Substitutions in a nanobody designed against a DUF982 protein

The target is a DUF982 domain-containing protein from Mesorhizobium.

Target sequence: MLRVPQSQFLGPEDLAICQRVFDQICADAMLDRDSTDSQALALTVLTFFQRGAVDHDELLAAVLSRLEEFTKPRGEN

Starting nanobody, numbered sequentially rather than by an antibody scheme: QVQLVESGGGSAQPGGSLRLSCAVSGSLSGILSAGWFRQAPGKQRELVARIRSTGDEKNYADSVKGRFTISRDNGWNTVYLQSNSLKPEDSAVYYCNVFKYDSSTGQLLSYWGQGTQVTVSS

All structures and binding outcomes here are computational estimates, and none has been measured.

Problem: Is predicted binding to the target diminished in the nanobody's Q107L variant?

Solution: No, it is enhanced. Position 107 lies in CDR3, where glutamine and leucine alike only graze target Q19, so the contacts do not explain the gain. Q107L is kept, and this variant becomes the incumbent, the best design so far and the basis for the next trial.

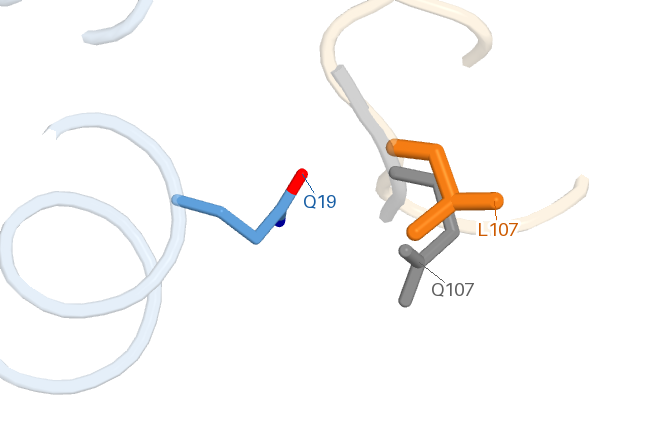
Q107L beside target Q19, with the old side chain in gray, the new one in orange and the target residue in blue. Here and below, any dashes link polar atoms that lie close in one sampled model; the discussion ignores those that don't recur across predictions.

Problem: True or false: L108R strengthens predicted binding to the target.

Solution: False; it gets far weaker. In the incumbent, L108 of CDR3 rests against target C18, Q19 and A42, all in helices, and its backbone hydrogen bonds to Q19. The arginine variant cannot be placed reliably on the target. A long, charged side chain probably suits this largely nonpolar spot poorly.

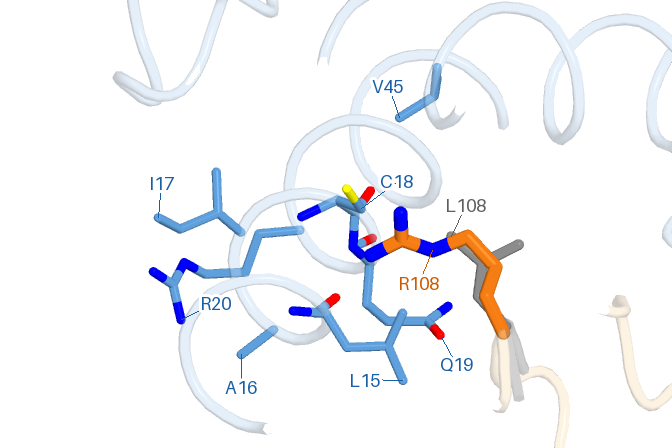
L108R overlaid on the incumbent's pose, with target L15, A16, I17, C18, Q19, R20 and V45.

Problem: Is the L108W variant expected to be a stronger binder than the incumbent?

Solution: No, a much weaker one. Its modelled position is too uncertain to show what replaces leucine's contacts with target C18, Q19 and A42. Tryptophan is hydrophobic but much bulkier, which suggests that hydrophobicity is not enough here and that space is limited.

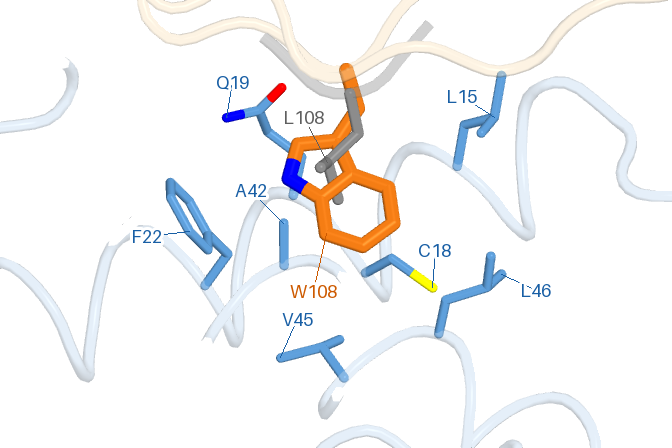
L108W among target L15, C18, Q19, F22, A42, V45 and L46.

Problem: Is computed binding diminished in the L108Y variant?

Solution: Yes, greatly. Again no dependable binding geometry emerges. Tyrosine is smaller than tryptophan, but its rigid ring and polar hydroxyl may still be hard to fit where leucine meets the target helices.

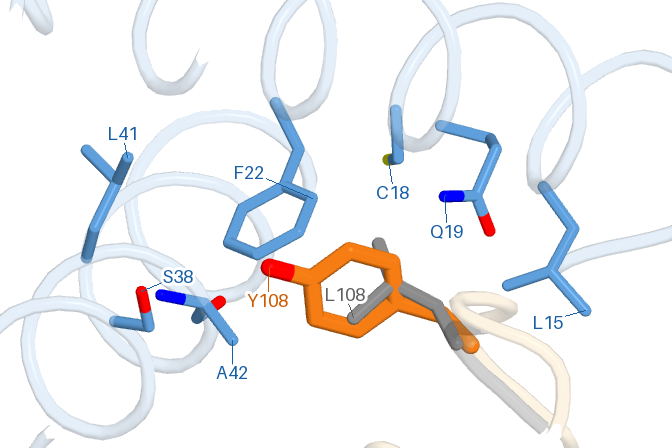
L108Y overlaid on the incumbent's pose, with target L15, C18, Q19, F22, S38, L41 and A42.

Problem: True or false: R52P strengthens modelled binding.

Solution: False; it is essentially unchanged. R52 in CDR2 lies against target T47 and hydrogen bonds to T47 and Q50, whereas proline merely brushes target L43. The arginine also sits near the positive charge of target R51, so relief of that repulsion may offset the lost bonds. The incumbent keeps R52.

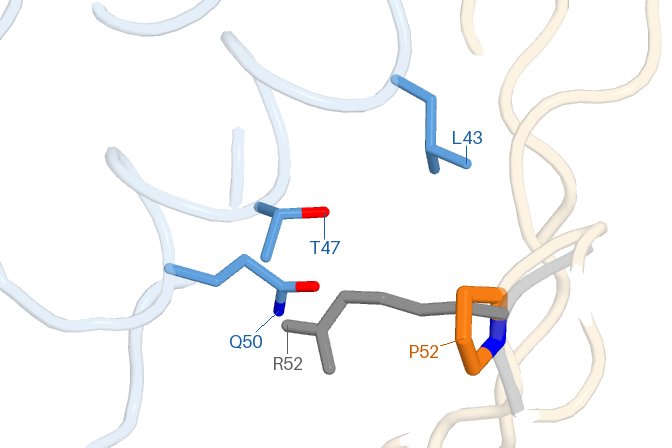
R52P with target L43, T47 and Q50.

Problem: Is the L108H variant predicted to bind more strongly than the incumbent?

Solution: No, far more weakly. The modelled complex is too doubtful to assign contacts to histidine. This residue is closer to leucine in size than tyrosine or tryptophan is, so its polarity or flat shape may be the difficulty beside target C18 and A42.

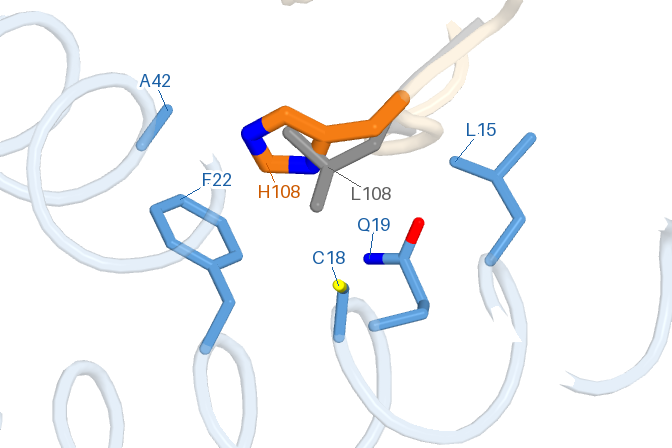
L108H overlaid on the incumbent's pose, with target L15, C18, Q19, F22 and A42.

Problem: Is binding expected to be diminished in the S110W variant?

Solution: Yes, severely. S110 in CDR3 makes only glancing contact with target L15, and with tryptophan there the nanobody has no trustworthy placement. A small residue with little contact does not necessarily mark room to fill: the large ring may crowd the target or disturb the loop.

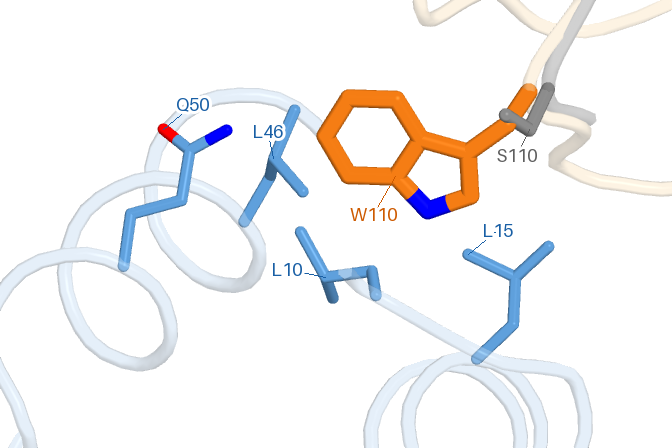
S110W overlaid on the incumbent's pose, with target L10, L15, L46 and Q50.

Problem: True or false: L108I strengthens computed binding.

Solution: True, it improves. Isoleucine keeps the backbone hydrogen bond to target Q19 and the contact with A42, while its other packing shifts from C18 and Q19 to L15 and F22. The nanobody's L107 also settles against target Q19. Branching closer to the backbone, at the same size, plausibly fits these nonpolar neighbours better. L108I joins Q107L in the incumbent.

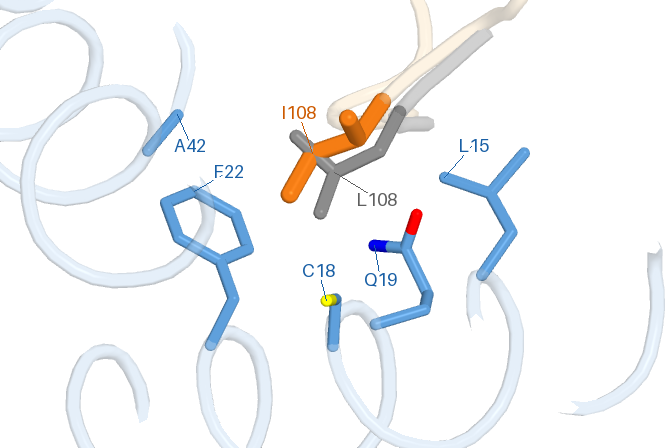
L108I among target L15, C18, Q19, F22 and A42.

Problem: Is the Y101M variant a stronger predicted binder than the incumbent?

Solution: No, a far weaker one. Y101 in CDR3 nestles among target F22, R33, S38, Q39 and A42 and hydrogen bonds to the backbone of R33. The methionine variant yields no reliable arrangement, perhaps because a flexible chain replaces neither the broad ring nor its hydroxyl.

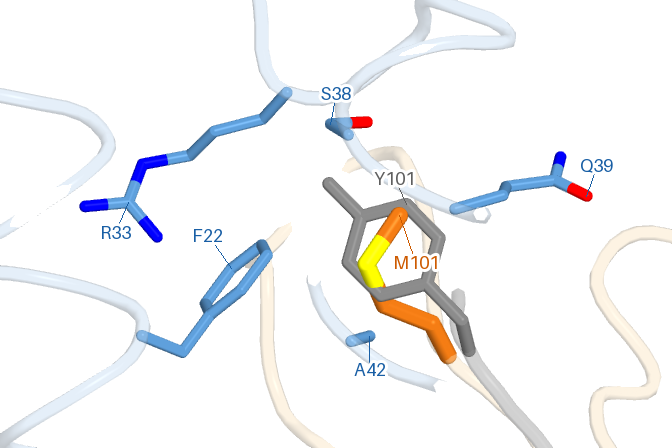
Y101M with target F22, R33, S38, Q39 and A42.

Problem: Is modelled binding diminished in the nanobody's S33Q variant?

Solution: No, it is enhanced. Serine at this CDR1 position scarcely reaches target L46 and Q50, while glutamine makes proper contact with L46. Its extra length probably closes a gap, since even a polar side chain can lay its methylene groups against a leucine. S33Q is carried forward with Q107L+L108I.

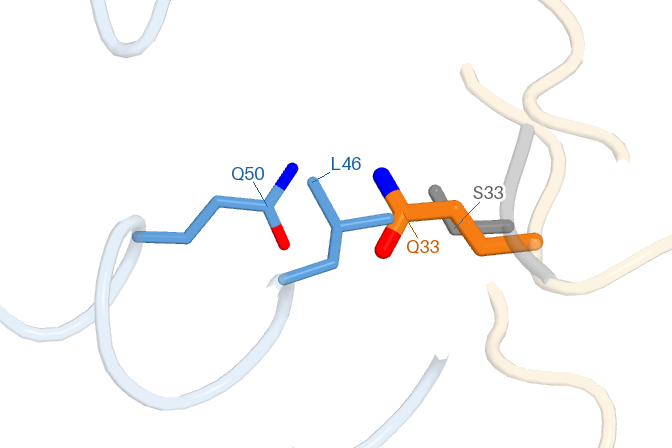
S33Q beside target L46 and Q50.

Problem: True or false: Q33Y strengthens predicted binding.

Solution: False; it gets far weaker. Where glutamine meets only target L46, tyrosine spreads over L43, L46, T47 and Q50 and hydrogen bonds to T47. However, nanobody R52 loses its packing with target T47 and its hydrogen bond to Q50, and framework residue F37 parts from target Q8. The ring seems to win its own contacts by displacing others, and Q33 stays.

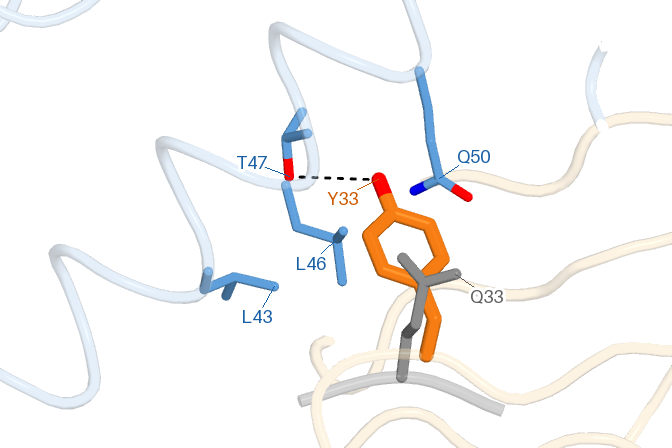
Q33Y with target L43, L46, T47 and Q50.

Problem: With S33Q now present, is the Y101M variant expected to be a stronger binder than the incumbent?

Solution: No, weaker. This time the contacts can be read: methionine still meets target F22, S38, Q39 and A42, but loses tyrosine's packing with R33 and the hydrogen bond to its backbone. Nanobody L107 also loses its packing with target Q19. Tyrosine's reach to target R33 therefore appears to matter.

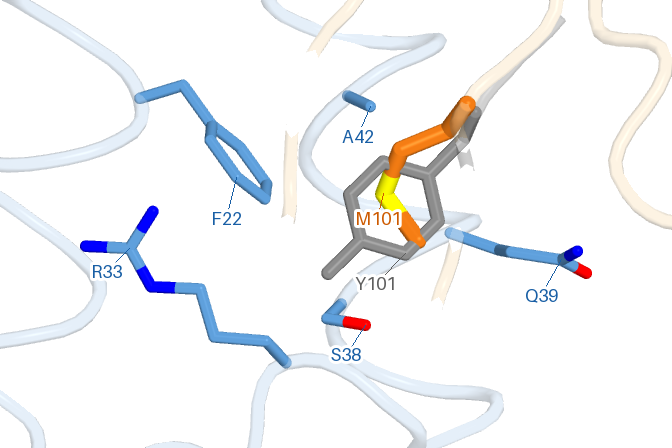
Y101M shown with target F22, R33, S38, Q39 and A42.

Problem: Is computed binding diminished in the T54D variant?

Solution: No, it is about the same. Threonine and aspartate at this CDR2 position both lean on target L43, and in the variant nanobody R50 gains a hydrogen bond to target Q50. Such a bond may be worth little if it only replaces bonds to water. The incumbent keeps T54.

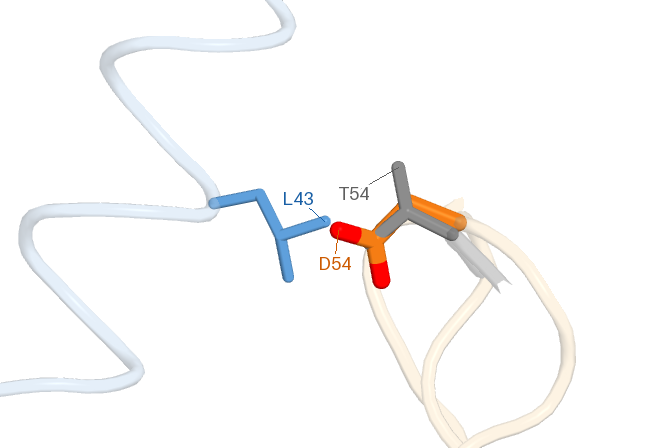
T54D beside target L43.

Problem: True or false: Y101N strengthens modelled binding.

Solution: False; it becomes much weaker. Asparagine retains contact with target A42 but gives up F22, R33, S38 and Q39, along with the hydrogen bond to the R33 backbone. A new contact between nanobody I108 and target C18 does not compensate. Asparagine is probably too short and polar to cover this surface.

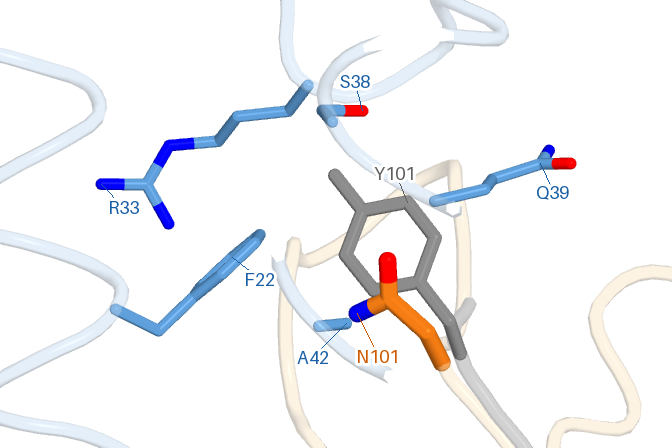
Y101N with target F22, R33, S38, Q39 and A42.

Problem: Is the L107R variant a stronger predicted binder than the incumbent?

Solution: No, roughly equivalent. Leucine sits against target Q19 and arginine only skims it, so that packing seems to contribute little. Arginine is tolerated here, unlike at neighbouring position 108, possibly because it can point toward solvent. L107 remains.

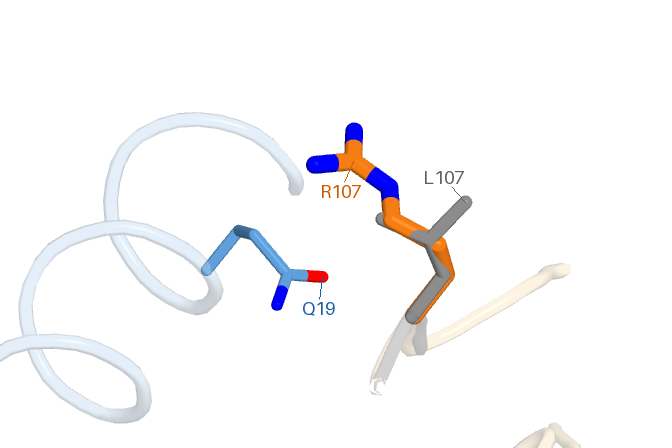
L107R beside target Q19.

Problem: Is binding expected to be diminished in the Q33E variant?

Solution: No, it holds about level. Glutamate trades glutamine's packing against target L46 for a hydrogen bond to target Q50. Given the results for serine and tyrosine, this suggests that intermediate size matters more here than whether the residue is neutral or acidic. Q33 is retained.

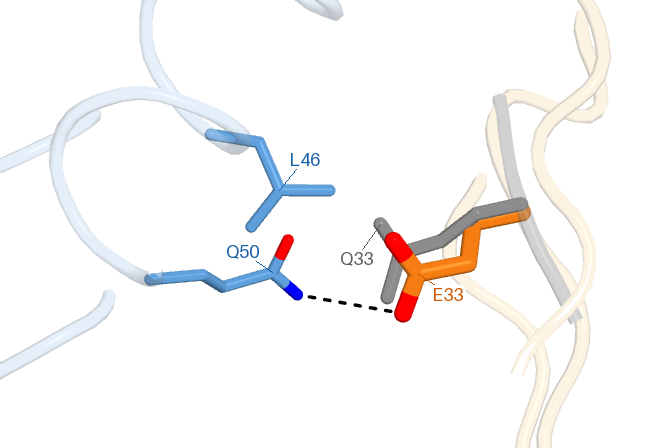
Q33E beside target L46 and Q50.

Problem: True or false: L107I strengthens computed binding.

Solution: False; it is essentially unchanged. Isoleucine touches target Q19 more lightly than leucine does, at no evident cost. The change in branching that helps at position 108 brings no benefit at this apparently looser site, and the incumbent stands.

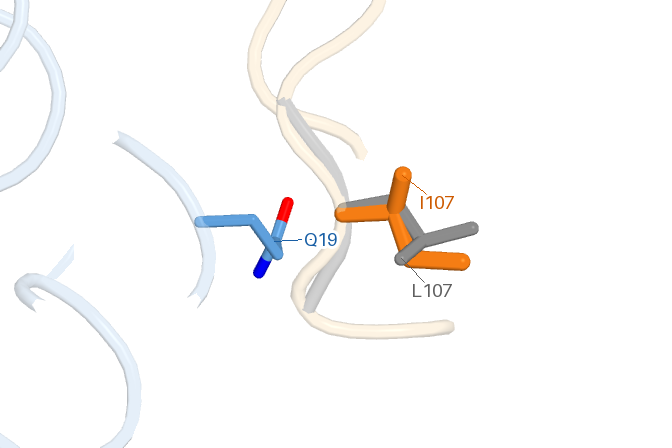
L107I beside target Q19.

The best design overall is S33Q+Q107L+L108I, which has a confidently modelled interface and is predicted to bind far better than the starting nanobody.

Its sequence: QVQLVESGGGSAQPGGSLRLSCAVSGSLSGILQAGWFRQAPGKQRELVARIRSTGDEKNYADSVKGRFTISRDNGWNTVYLQSNSLKPEDSAVYYCNVFKYDSSTGLILSYWGQGTQVTVSS

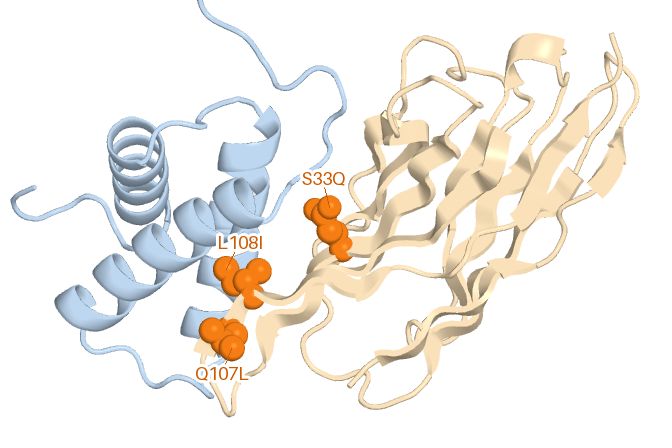
The final complex, with the target in pale blue, the nanobody in pale orange and the side chains of S33Q+Q107L+L108I as orange spheres.

Against this target, the predictions favor a CDR3 that fits closely around target F22 and A42, with nanobody positions 101 and 108 as anchors. At 101 they favor tyrosine, which offers a broad ring and a hydrogen bond to the target R33 backbone, over methionine or asparagine. At 108 they favor a branched aliphatic residue, isoleucine ahead of leucine, with its backbone bonded to target Q19. In CDR1 they favor a medium-length side chain at 33, glutamine or glutamate, able to reach target L46 or Q50.

The predictions leave more freedom at 107, where leucine outranks glutamine but arginine and isoleucine do about as well as leucine, and they tolerate proline at 52 and aspartate at 54. Other modelled contacts go untested: nanobody L32 and F99 cover nonpolar surface around target L46, nanobody E57 forms a salt bridge with target R51, and framework residues F37, R45, L47 and W112 hold the target loop at Q8 and F9. The predictions argue against arginine or aromatic rings at 108, tryptophan at 110, and tyrosine at 33, where added local contacts come with losses elsewhere in the interface.